The surface this antibody covered was made of two helical stretches and the loops beside them, with the start of a strand at one edge. It mixed hydrophobic side chains with charged ones, and it belonged to an archaeal dinitrogenase iron-molybdenum cofactor biosynthesis domain-containing protein.

Target sequence: MIKMKIAVPTRGNRGLRDRVADTFSRAPYFTLVTVENGGITDKKVIQNKASEMNQGAGPMAARTLMDNGVDVLLSGEIGPGATSILEAFRIRIGNASKDEKVRDAVEKYLAQL

Starting antibody Fv: VH: QVQLVQSGAEVKKPGASVKVSCKASGYTFTDYLYHWVRQAPGQGLEWVGWILALVDTTFYAQKFRGRVTMTRDTSISTAYMELSRLRSDDTAVYYCARSRPGPDTYYFAYWGRGTLVTVSS VL: QAVLTQPPSVSGAPGQRVTISCTGSSSNIGAGNDVHWYQQLPGTAPKLLIYGNNNRPSGVPDRFSGSKSGTSASLAITGLQAEDEADYYCQSGTTSRADTVFGGGTQLTVL

Modelled complex:
Amino acid sequence: MIKMKIAVPTRGNRGLRDRVADTFSRAPYFTLVTVENGGITDKKVIQNKASEMNQGAGPMAARTLMDNGVDVLLSGEIGPGATSILEAFRIRIGNASKDEKVRDAVEKYLAQL
Amino acid sequence: QVQLVQSGAEVKKPGASVKVSCKASGYTFTDYLYHWVRQAPGQGLEWVGWILALVDTTFYAQKFRGRVTMTRDTSISTAYMELSRLRSDDTAVYYCARSRPGPDTYYFAYWGRGTLVTVSS
Amino acid sequence: QAVLTQPPSVSGAPGQRVTISCTGSSSNIGAGNDVHWYQQLPGTAPKLLIYGNNNRPSGVPDRFSGSKSGTSASLAITGLQAEDEADYYCQSGTTSRADTVFGGGTQLTVL
């Protein structure tokens, strides 16, 4: 049984229908998508408290993903500091275009595996 | 030459704190994680945690959370580990070691020589 | 209390083959985490011997080899020599994402 949890930074709380946010660290939400055996089986939307920080948003956002058991982040551009932290937390980084639907980004990622 | 040079031996009383340093040279300090690993006399290796030098993000083994603080000073390429509320079973050699941050790279090709911390009354 | 279990000691005669086991679980080695091995001579820092299950760093003789299967790993030493007398540690990550752990260590005696 292959199970993974994929995070997508999102503009709102609409789950799989929501859109990829412009930024990783300061996105207002992360949509967490559970995938089992190649299919989506669950989703959970969490607020990203890092979005409100003047400094340290990258480290806080990365730690939030680590604490939620995230295996993969699908996002646009990520700074080198945040990238290093995500890698230190053993989170894989894949691409998603801003404003893309969450479901589409996840299904595209899965098709490339 | 990659080198990790650690501070000298320390003798402390129970309840005190100790701060050990690890000065890096011969490479770009901020590209790496700095891990701390301790070894009590006659015992095995025990991983304490790491600090990411580029930003001061840390991760500590659960046993040490609340007592350990890891910091770094990028201007002098030095990582630090501070252990508070010392007790006699904290007597150990404390090693620093580096790794790259990636998931397949948590192995330590370069180690400091170790710093003996003795906790006794 | 080690998450990775090693025999406390092993021994062999010069020229012989010995193996050192590192037994984990589905939460570490069995989760796909790599295993690394270290040699520690008395009074010195550990030295990296094997990384990524079976890779030797430059300067490590090819009589040292590593393997991983299921939830366990093994270090093999062939052509055993007196200077191989040392402590040996395995290391792997866990499902905690950001940690690593060492095995309890194995004292190798060359007879």
């Amino acid at each position: 049984m292959i199970k993974m949890k994929i995070a997508v930074p999102t503009r709102g709380n609409r789950g799989l229908r929501d859109r990829v946010a412009d930024t990783f660290s300061r996105a207002p939400y992360f949509t967490l998508v559970t995938v089992e055996n190649g299919g989506i089986t669950d989703k959970k939307v969490i607020q990203n408290k890092a979005s409100e920080m003047n400094q340290g948003a990258g480290p806080m956002a990365a730690r939030t993903l680590m604490d939620n058991g995230v295996d993969v982040l699908l996002s646009g551009e990520i700074g080198p500091g945040a990238t290093s932290i995500l890698e230190a937390f053993r989170i894989r980084i894949g691409n998603a275009s801003k404003d893309e639907k969450v479901r589409d980004a996840v299904e595209k990622y899965l098709a490339q595996l | 030459q990659v080198q990790l040079v650690q501070s000298g031996a320390e003798v402390k009383k129970p309840g005190a704190s100790v701060k050990v340093s690890c000065k890096a040279s011969g490479y770009t300090f901020t590209d790496y994680l700095y891990h701390w690993v301790r070894q009590a006399p006659g015992q095995g290796l025990e991983w304490v945690g790491w600090i990411l030098a580029l930003v001061d993000t840390t991760f500590y083994a659960q046993k040490f959370r609340g007592r350990v603080t890891m910091t770094r000073d990028t201007s002098i390429s030095t990582a630090y580990m501070e252990l508070s509320r010392l007790r006699s079973d904290d007597t150990a050699v404390y090693y620093c070691a580096r790794s790259r941050p990636g998931p397949d790279t948590y192995y330590f090709a370069y180690w400091g020589r170790g710093t003996l911390v003795t906790v006794s009354s | 209390q080690a998450v990775l279990t090693q025999p406390p000691s092993v021994s062999g005669a010069p020229g012989q083959r010995v193996t050192i086991s590192c037994t984990g679980s589905s939460s570490n080695i069995g989760a796909g985490n790599d295993v690394h091995w270290y040699q520690q001579l008395p009074g010195t820092a550990p030295k990296l011997l094997i990384y990524g299950n079976n890779n030797r760093p430059s300067g490590v003789p090819d009589r040292f080899s590593g393997s991983k299967s299921g939830t366990s790993a093994s270090l093999a030493i062939t052509g055993l020599q007196a200077e191989d007398e040392a402590d040996y540690y395995c290391q792997s990550g866990t499902t905690s994402r950001a940690d690593t752990v060492f095995g309890g260590g194995t004292q190798l005696t060359v007879l």

All structures and binding outcomes here were predictions about the interface, and none was checked by experiment. Antibody residues carry H: or L: for the heavy or light chain, target residues have no prefix, and numbering is sequential along each chain. A script chose the swaps and applied them to the running best.

Round 1 tried H:L52H/L:A98F. In CDR-H2, H:L52 rested against S84 and I85, while L:A98 in CDR-L3 lay against F89. Computed binding went down sharply, and the starting design stayed. The variant could not be placed reliably on the target. A polar histidine may have suited I85 poorly, or phenylalanine may have been too large for the alanine's space.

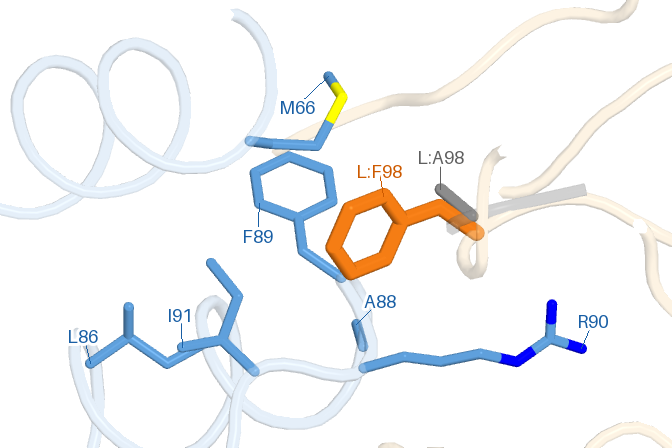
L:A98F overlaid on the earlier pose near M66 and F89, with the old side chain gray, the new one orange and target residues blue. Here and below, any dashes link polar atoms that lie close in one sampled model; the discussion ignores those that don't recur across predictions.

Round 2 paired H:V55I/H:G102D. The valine touched I85, and the glycine in CDR-H3 just grazed E87. The pair was predicted to be very damaging and was dropped. No dependable binding geometry emerged. Repulsion between the new aspartate and E87 was a plausible cause, though the larger isoleucine could also have contributed.

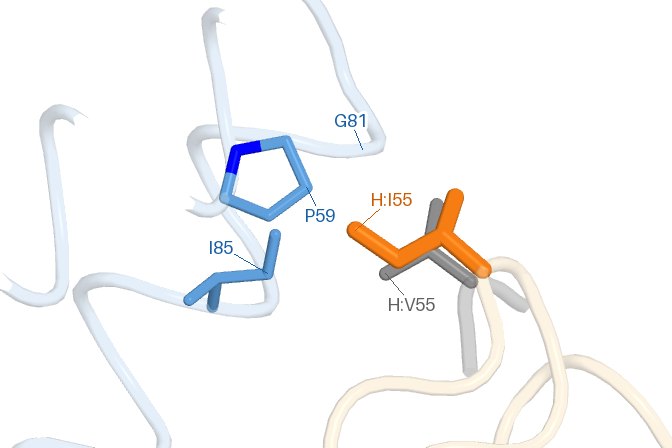
H:V55I overlaid on the earlier pose, beside P59, G81 and I85.

Round 3 introduced two lysines, H:P101K/L:R97K. The proline sat against A88. The arginine leaned on M66, formed a salt bridge with D71 and hydrogen-bonded to R90 through its backbone. Predicted affinity increased, making this the running best. H:K101 lay against S84 and E87 and hydrogen-bonded to S84, while L:K97 kept the D71 bridge and touched R90. The heavy-chain lysine's reach toward polar partners may have helped, but the swaps were not tested separately.

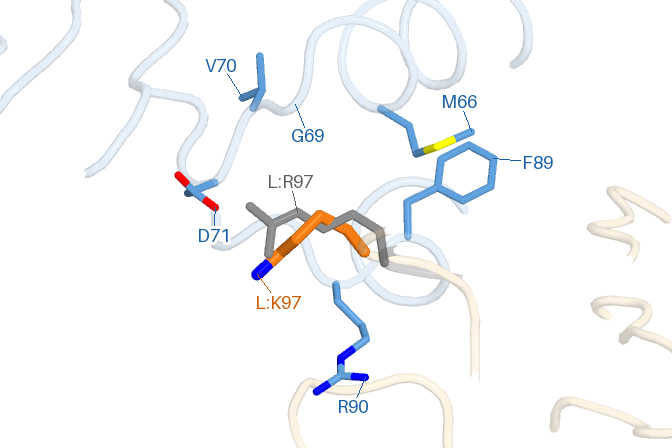
L:R97K among M66, D71 and R90.

Round 4 made H:G102S/L:K97E, changing the glycine near E87 and the lysine paired with D71. The modelled interaction got much weaker, and neither swap was kept. The variant had no trustworthy pose. Glutamate would have faced another acid in D71, a likely penalty, and serine may have crowded the glycine's position.

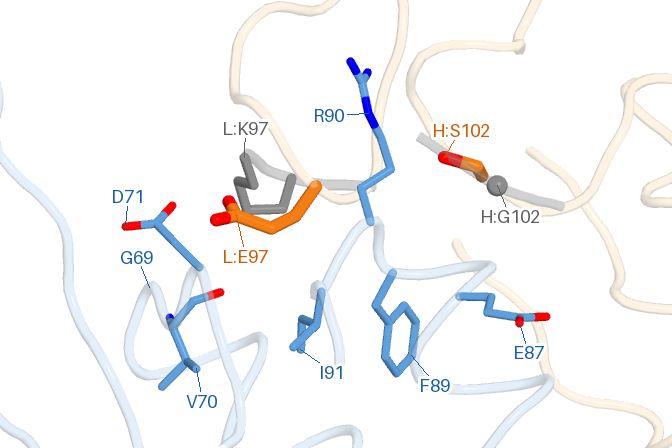
L:K97E and H:G102S overlaid on the earlier pose, with D71, E87 and R90.

Round 5 tested H:T57F/H:Y107I. The threonine contacted I85 and F89, whereas the tyrosine had no consistent partner on the target. Computed binding went up, and both swaps were carried forward. H:F57 retained the threonine's contacts and reached P59, while H:I107 stayed out of steady contact. Nearby, H:V55 picked up G81 and H:F59 picked up F89. H:T105 gained a hydrogen bond to the E87 backbone as H:Y106 lost its bond to the A88 backbone. The ring probably covered the hydrophobic patch more fully, although an indirect effect of H:I107 remained possible.

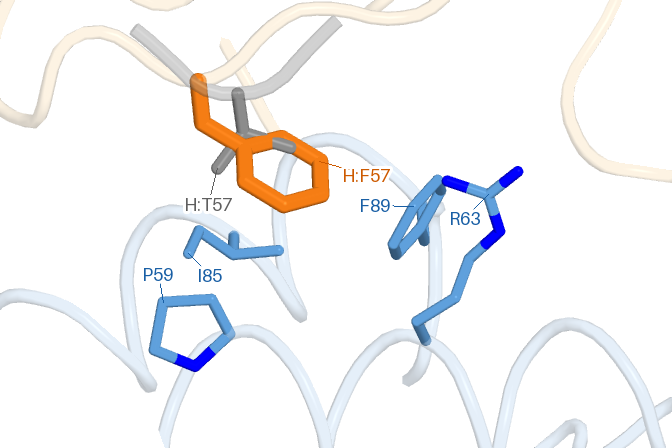
H:T57F beside P59, R63, I85 and F89.

Round 6 made the single swap H:F57L, replacing the ring that spanned P59, I85 and F89. Predicted affinity decreased steeply, so phenylalanine stayed. The leucine variant found no convincing position on the target. Hydrophobicity alone was apparently insufficient here, which suggested that the ring's size and flat shape mattered.

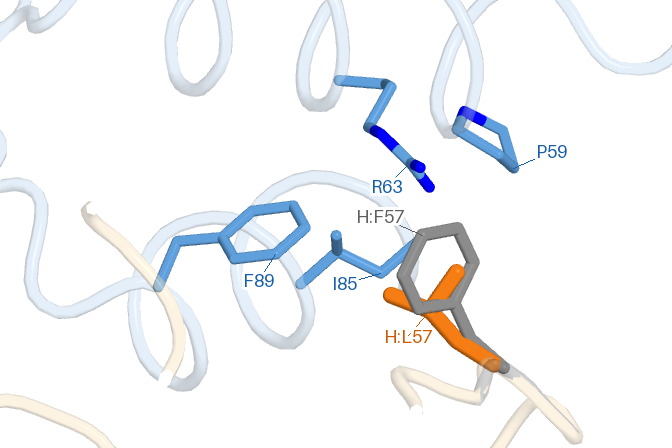
H:F57L overlaid on the earlier pose, near P59, I85 and F89.

Round 7 tried H:K101L. By then, this lysine had a salt bridge with E87 as well as its hydrogen bond to S84. The modelled interaction got weaker, and the swap was discarded. Leucine settled against S84 and I85 in a shifted pose, with H:L33 and H:W50 losing A88 and H:L52 losing S84. Leucine could make neither polar bond, and new contacts elsewhere seemingly did not compensate.

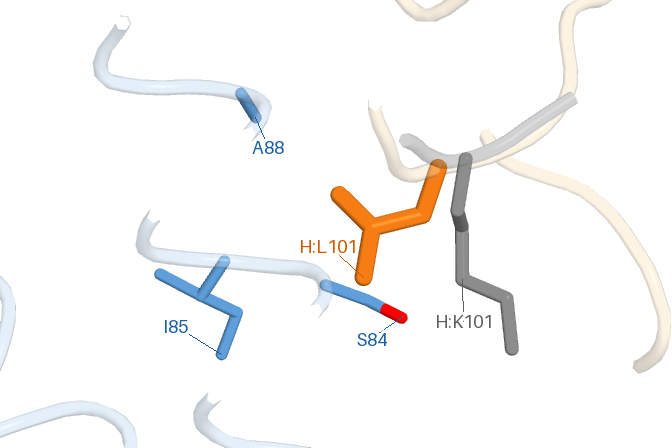
H:K101L near S84, I85 and A88, with the old binder overlaid on the new pose.

Round 8 changed two neighbours, H:L54S/H:V55I. The leucine only brushed S84, and the valine rested on G81 and I85. The pair was predicted to be damaging and was set aside. H:S54 made no lasting contact, H:I55 touched P59 instead of the valine's partners, and H:K101 lost its bond to S84. Isoleucine may have fitted poorly beside G81, consistent with round 2, but it was never tried alone.

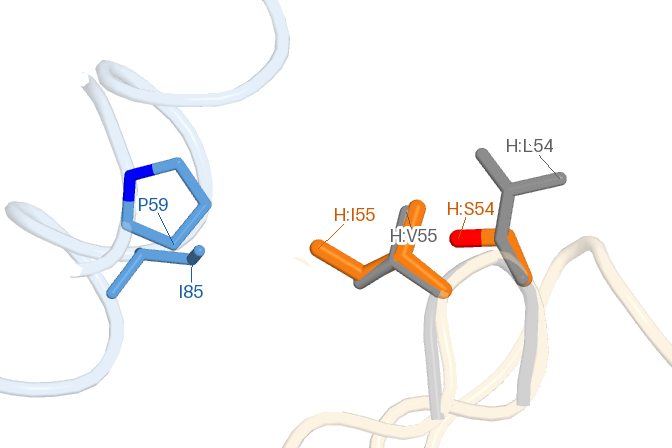
H:V55I and H:L54S with P59 and I85, the old binder overlaid on the new pose.

Round 9 combined H:F59Y/H:G102A/H:P103T. The phenylalanine lay on M66 and F89, the glycine now shared a backbone-to-backbone hydrogen bond with E87, and the proline skimmed R90. Computed binding went down, leaving the running best unchanged. All three new residues made only glancing contact, and the E87 backbone bond disappeared along with the bond from H:K101 to S84. The tyrosine hydroxyl may have been unwelcome on a greasy surface, or alanine may have restricted a loop shape that glycine allowed.

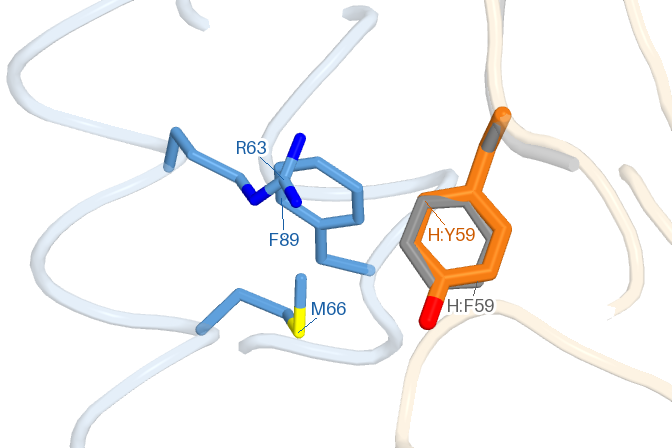
H:F59Y beside R63, M66 and F89.

Round 10 brought H:K101P/H:P103L/L:K97P. It replaced the lysine bonded to S84 and E87, the proline near R90, and the lysine bonded to D71 and R90. The set was predicted to be tolerated, with binding about level, and the running best stayed. The pose shifted, and both new prolines made only faint contact. H:L103 met E87, H:F57 reached R63, H:T105 touched A88, and the L:D99 backbone bonded to R90, while H:L33 and H:W50 lost A88. These contacts did not fully explain why losing both salt bridges cost so little.

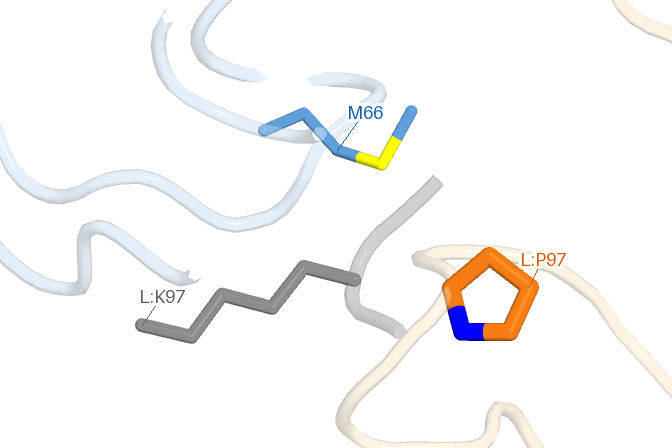
L:K97P near M66, with the old binder overlaid on the new pose.

Round 11 tested H:L54I/H:K101P/H:T105P. The leucine grazed S84, the lysine held S84 and E87, and the threonine touched R90 and hydrogen-bonded to the backbones of E87 and A88. Predicted affinity decreased greatly, and the set was rejected. H:I54 and H:P101 hardly met the target. H:P105 lay against A88 and R90 without the threonine's bonds, and H:G102 lost its bond to E87. Proline cannot donate a hydrogen bond and constrains the backbone, so adding two may have left CDR-H3 poorly anchored.

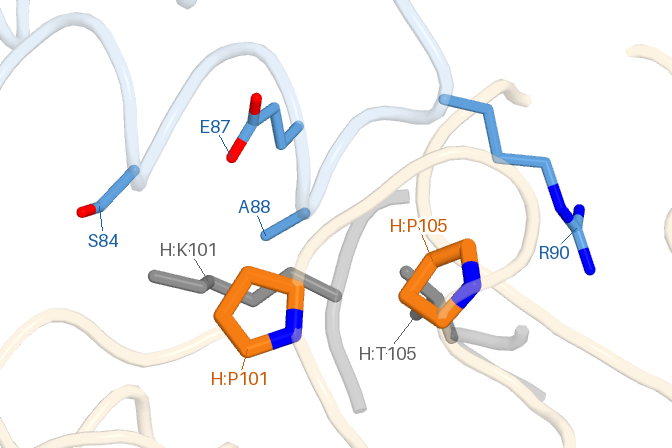
H:T105P and H:K101P with S84, E87, A88 and R90.

Round 12 made H:K101L/H:P103E, again replacing the lysine on S84 and E87 and the proline at the edge of R90. The modelled interaction got far weaker, and both swaps were dropped. Leucine touched S84 and I85, with the same losses around A88 as in round 7, and H:E103 sat against E87. Since leucine alone had cost less, the clash of negative charges probably added to the penalty.

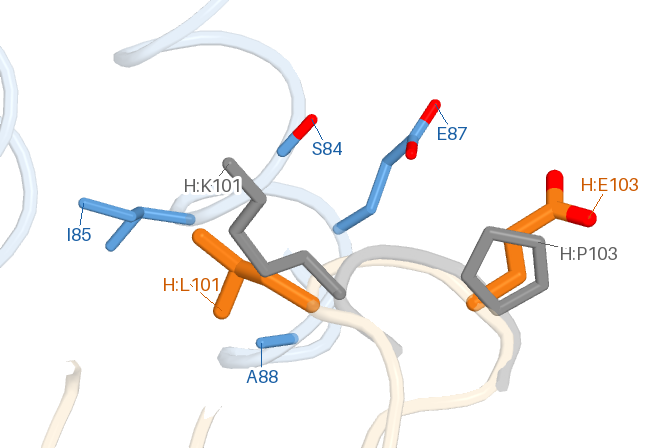
H:K101L and H:P103E near S84, I85 and E87, with the old binder overlaid on the new pose.

Round 13 tried H:L33E/H:F59V. The CDR-H1 leucine covered A88, and the phenylalanine covered M66 and F89. The pair was predicted to be severely damaging and was not kept. There was no reliable pose to inspect. Burying a charge against alanine could have been costly, as could shrinking the ring to valine.

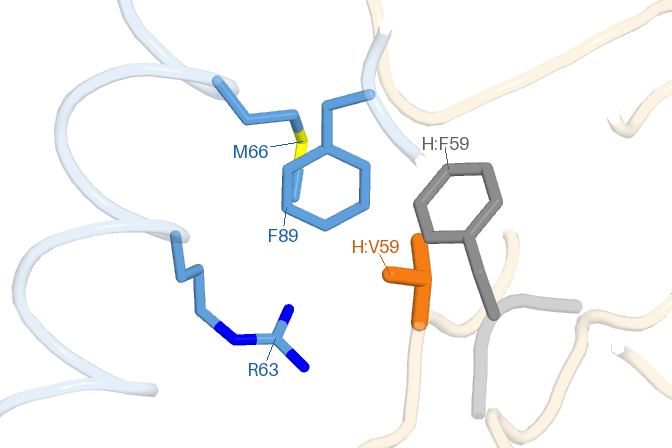
H:F59V with R63, M66 and F89.

Round 14 combined H:W50F/H:F57M/H:K101N. The tryptophan contacted A88 and F89, the phenylalanine spanned P59, I85 and F89, and the lysine engaged S84 and E87. Computed binding went down a long way, so the running best stood. In a shifted pose, H:F50 had no stable partner, H:M57 touched P59 and R63, and H:N101 touched S84 without a hydrogen bond. Losing aromatic cover around F89 was one likely contributor.

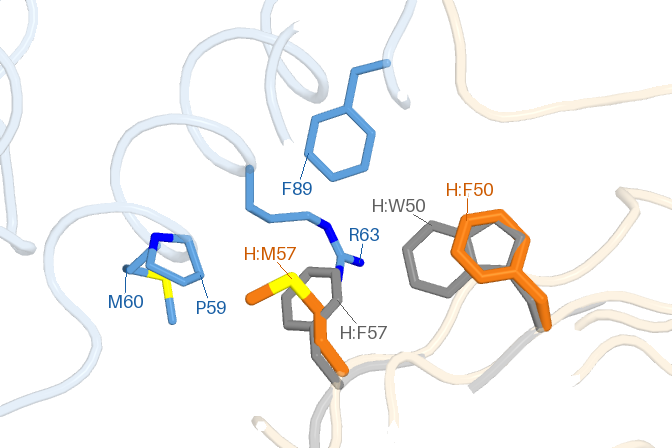
H:F57M and H:W50F near P59, R63 and F89, with the old binder overlaid on the new pose.

Round 15 made the single swap H:L54D, at the leucine that scarcely reached S84. It was predicted to be advantageous and joined the running best. Aspartate formed a hydrogen bond with S84. Its carboxylate probably gave the serine hydroxyl a partner that leucine and isoleucine could not offer, and that the shorter serine of round 8 had not supplied.

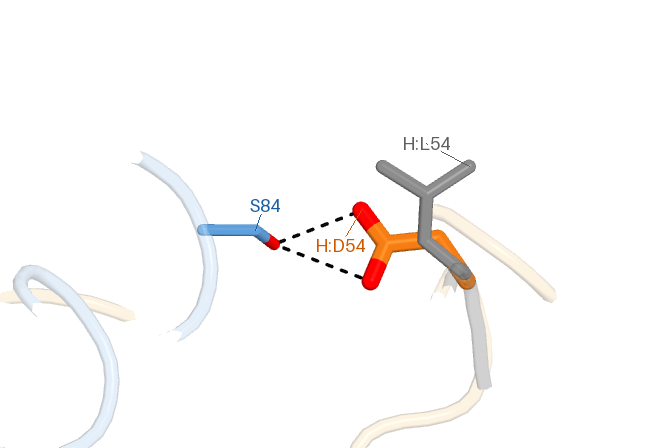
H:L54D beside S84.

Round 16 tested H:D104G/H:T105Q/L:D34Y. Neither aspartate touched the target consistently, while the threonine bonded to the A88 backbone and rested on R90. The modelled interaction got stronger, and all three swaps were kept. H:Q105 lay along R90 and bonded to it through its own backbone, while H:G104 and L:Y34 had no regular contact. H:P103 reached R92, H:Y106 regained its bond to the A88 backbone, and the L:D99 backbone bonded to R90, though H:F59 lost F89. The loops seemed to have settled better around R90, but no single swap could be credited.

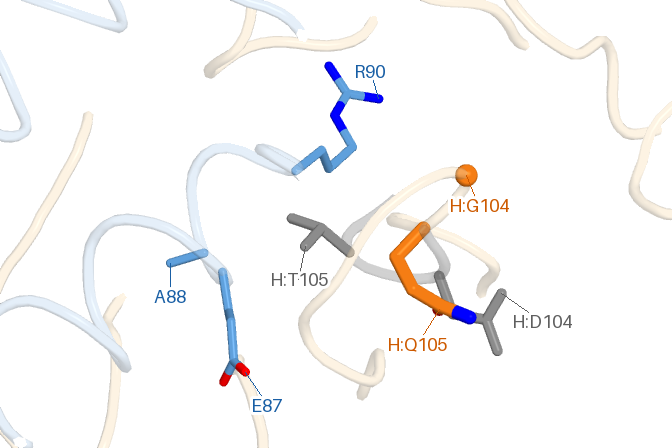
H:T105Q and H:D104G with E87, A88 and R90.

Round 17 restored two starting residues with H:K101P/L:K97R. The heavy-chain lysine was bonded to S84 and E87, and the light-chain lysine engaged G69, D71 and R90. Predicted affinity decreased, and the lysines stayed. Arginine kept the bonds to D71 and R90 and touched V70 and F89, whereas proline merely rested on E87, and H:V55 lost G81. The missing polar bonds at H:101 were the likelier cause, in line with round 3.

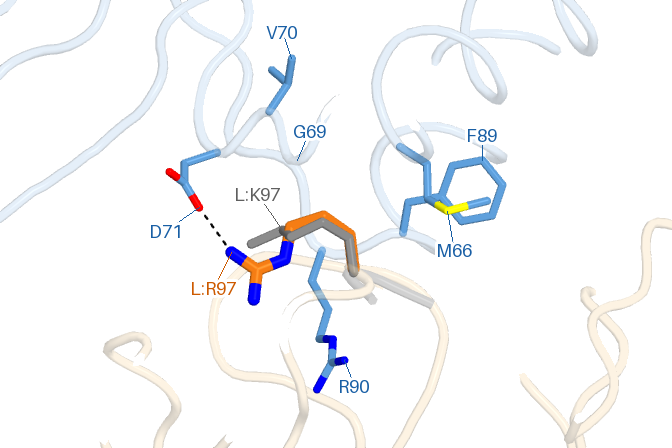
L:K97R among V70, D71, F89 and R90.

The best design overall came from round 16, with predicted binding far stronger than at the start. It carried H:L54D/H:T57F/H:P101K/H:D104G/H:T105Q/H:Y107I/L:D34Y/L:R97K.

Final antibody Fv: VH: QVQLVQSGAEVKKPGASVKVSCKASGYTFTDYLYHWVRQAPGQGLEWVGWILADVDFTFYAQKFRGRVTMTRDTSISTAYMELSRLRSDDTAVYYCARSRKGPGQYIFAYWGRGTLVTVSS VL: QAVLTQPPSVSGAPGQRVTISCTGSSSNIGAGNYVHWYQQLPGTAPKLLIYGNNNRPSGVPDRFSGSKSGTSASLAITGLQAEDEADYYCQSGTTSKADTVFGGGTQLTVL

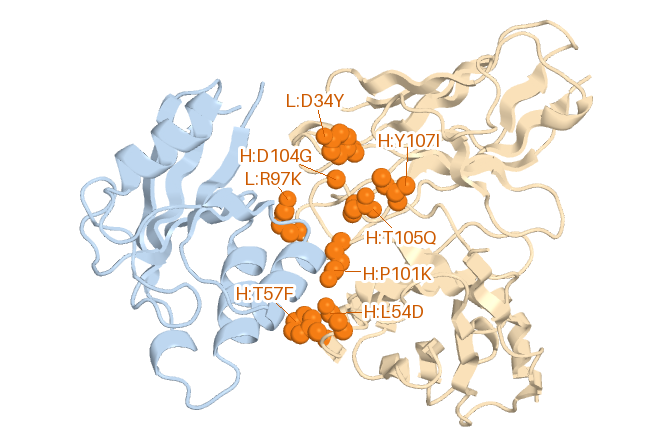
The whole final complex, with the target pale blue, the binder pale orange and side chains that differ from the start as orange spheres.

The predictions favored a hydrophobic centre over P59, M66, I85, A88 and F89. Phenylalanine at H:57 had the clearest support, since leucine could not stand in for it. The rings of H:W50 and H:F59 and the aliphatic H:L33, H:L52, H:V55 and L:A98 completed that centre, although these were only ever changed alongside other residues.

Around it, the predictions favored matched polar partners: aspartate at H:54 for S84, lysine at H:101 for S84 and E87, and a positive side chain at L:97 for D71. The lysines were not indispensable, as one shifted pose did about as well without them. Glycine at H:102 bonded backbone to backbone with E87, and H:Q105, H:Y106 and L:D99 secured A88 and R90. The changes to avoid, as modelled, were acids facing D71 or E87, polar or oversized groups in the hydrophobic centre, smaller replacements for its rings, and CDR-H3 swaps that gave up hydrogen bonds to the target's backbone.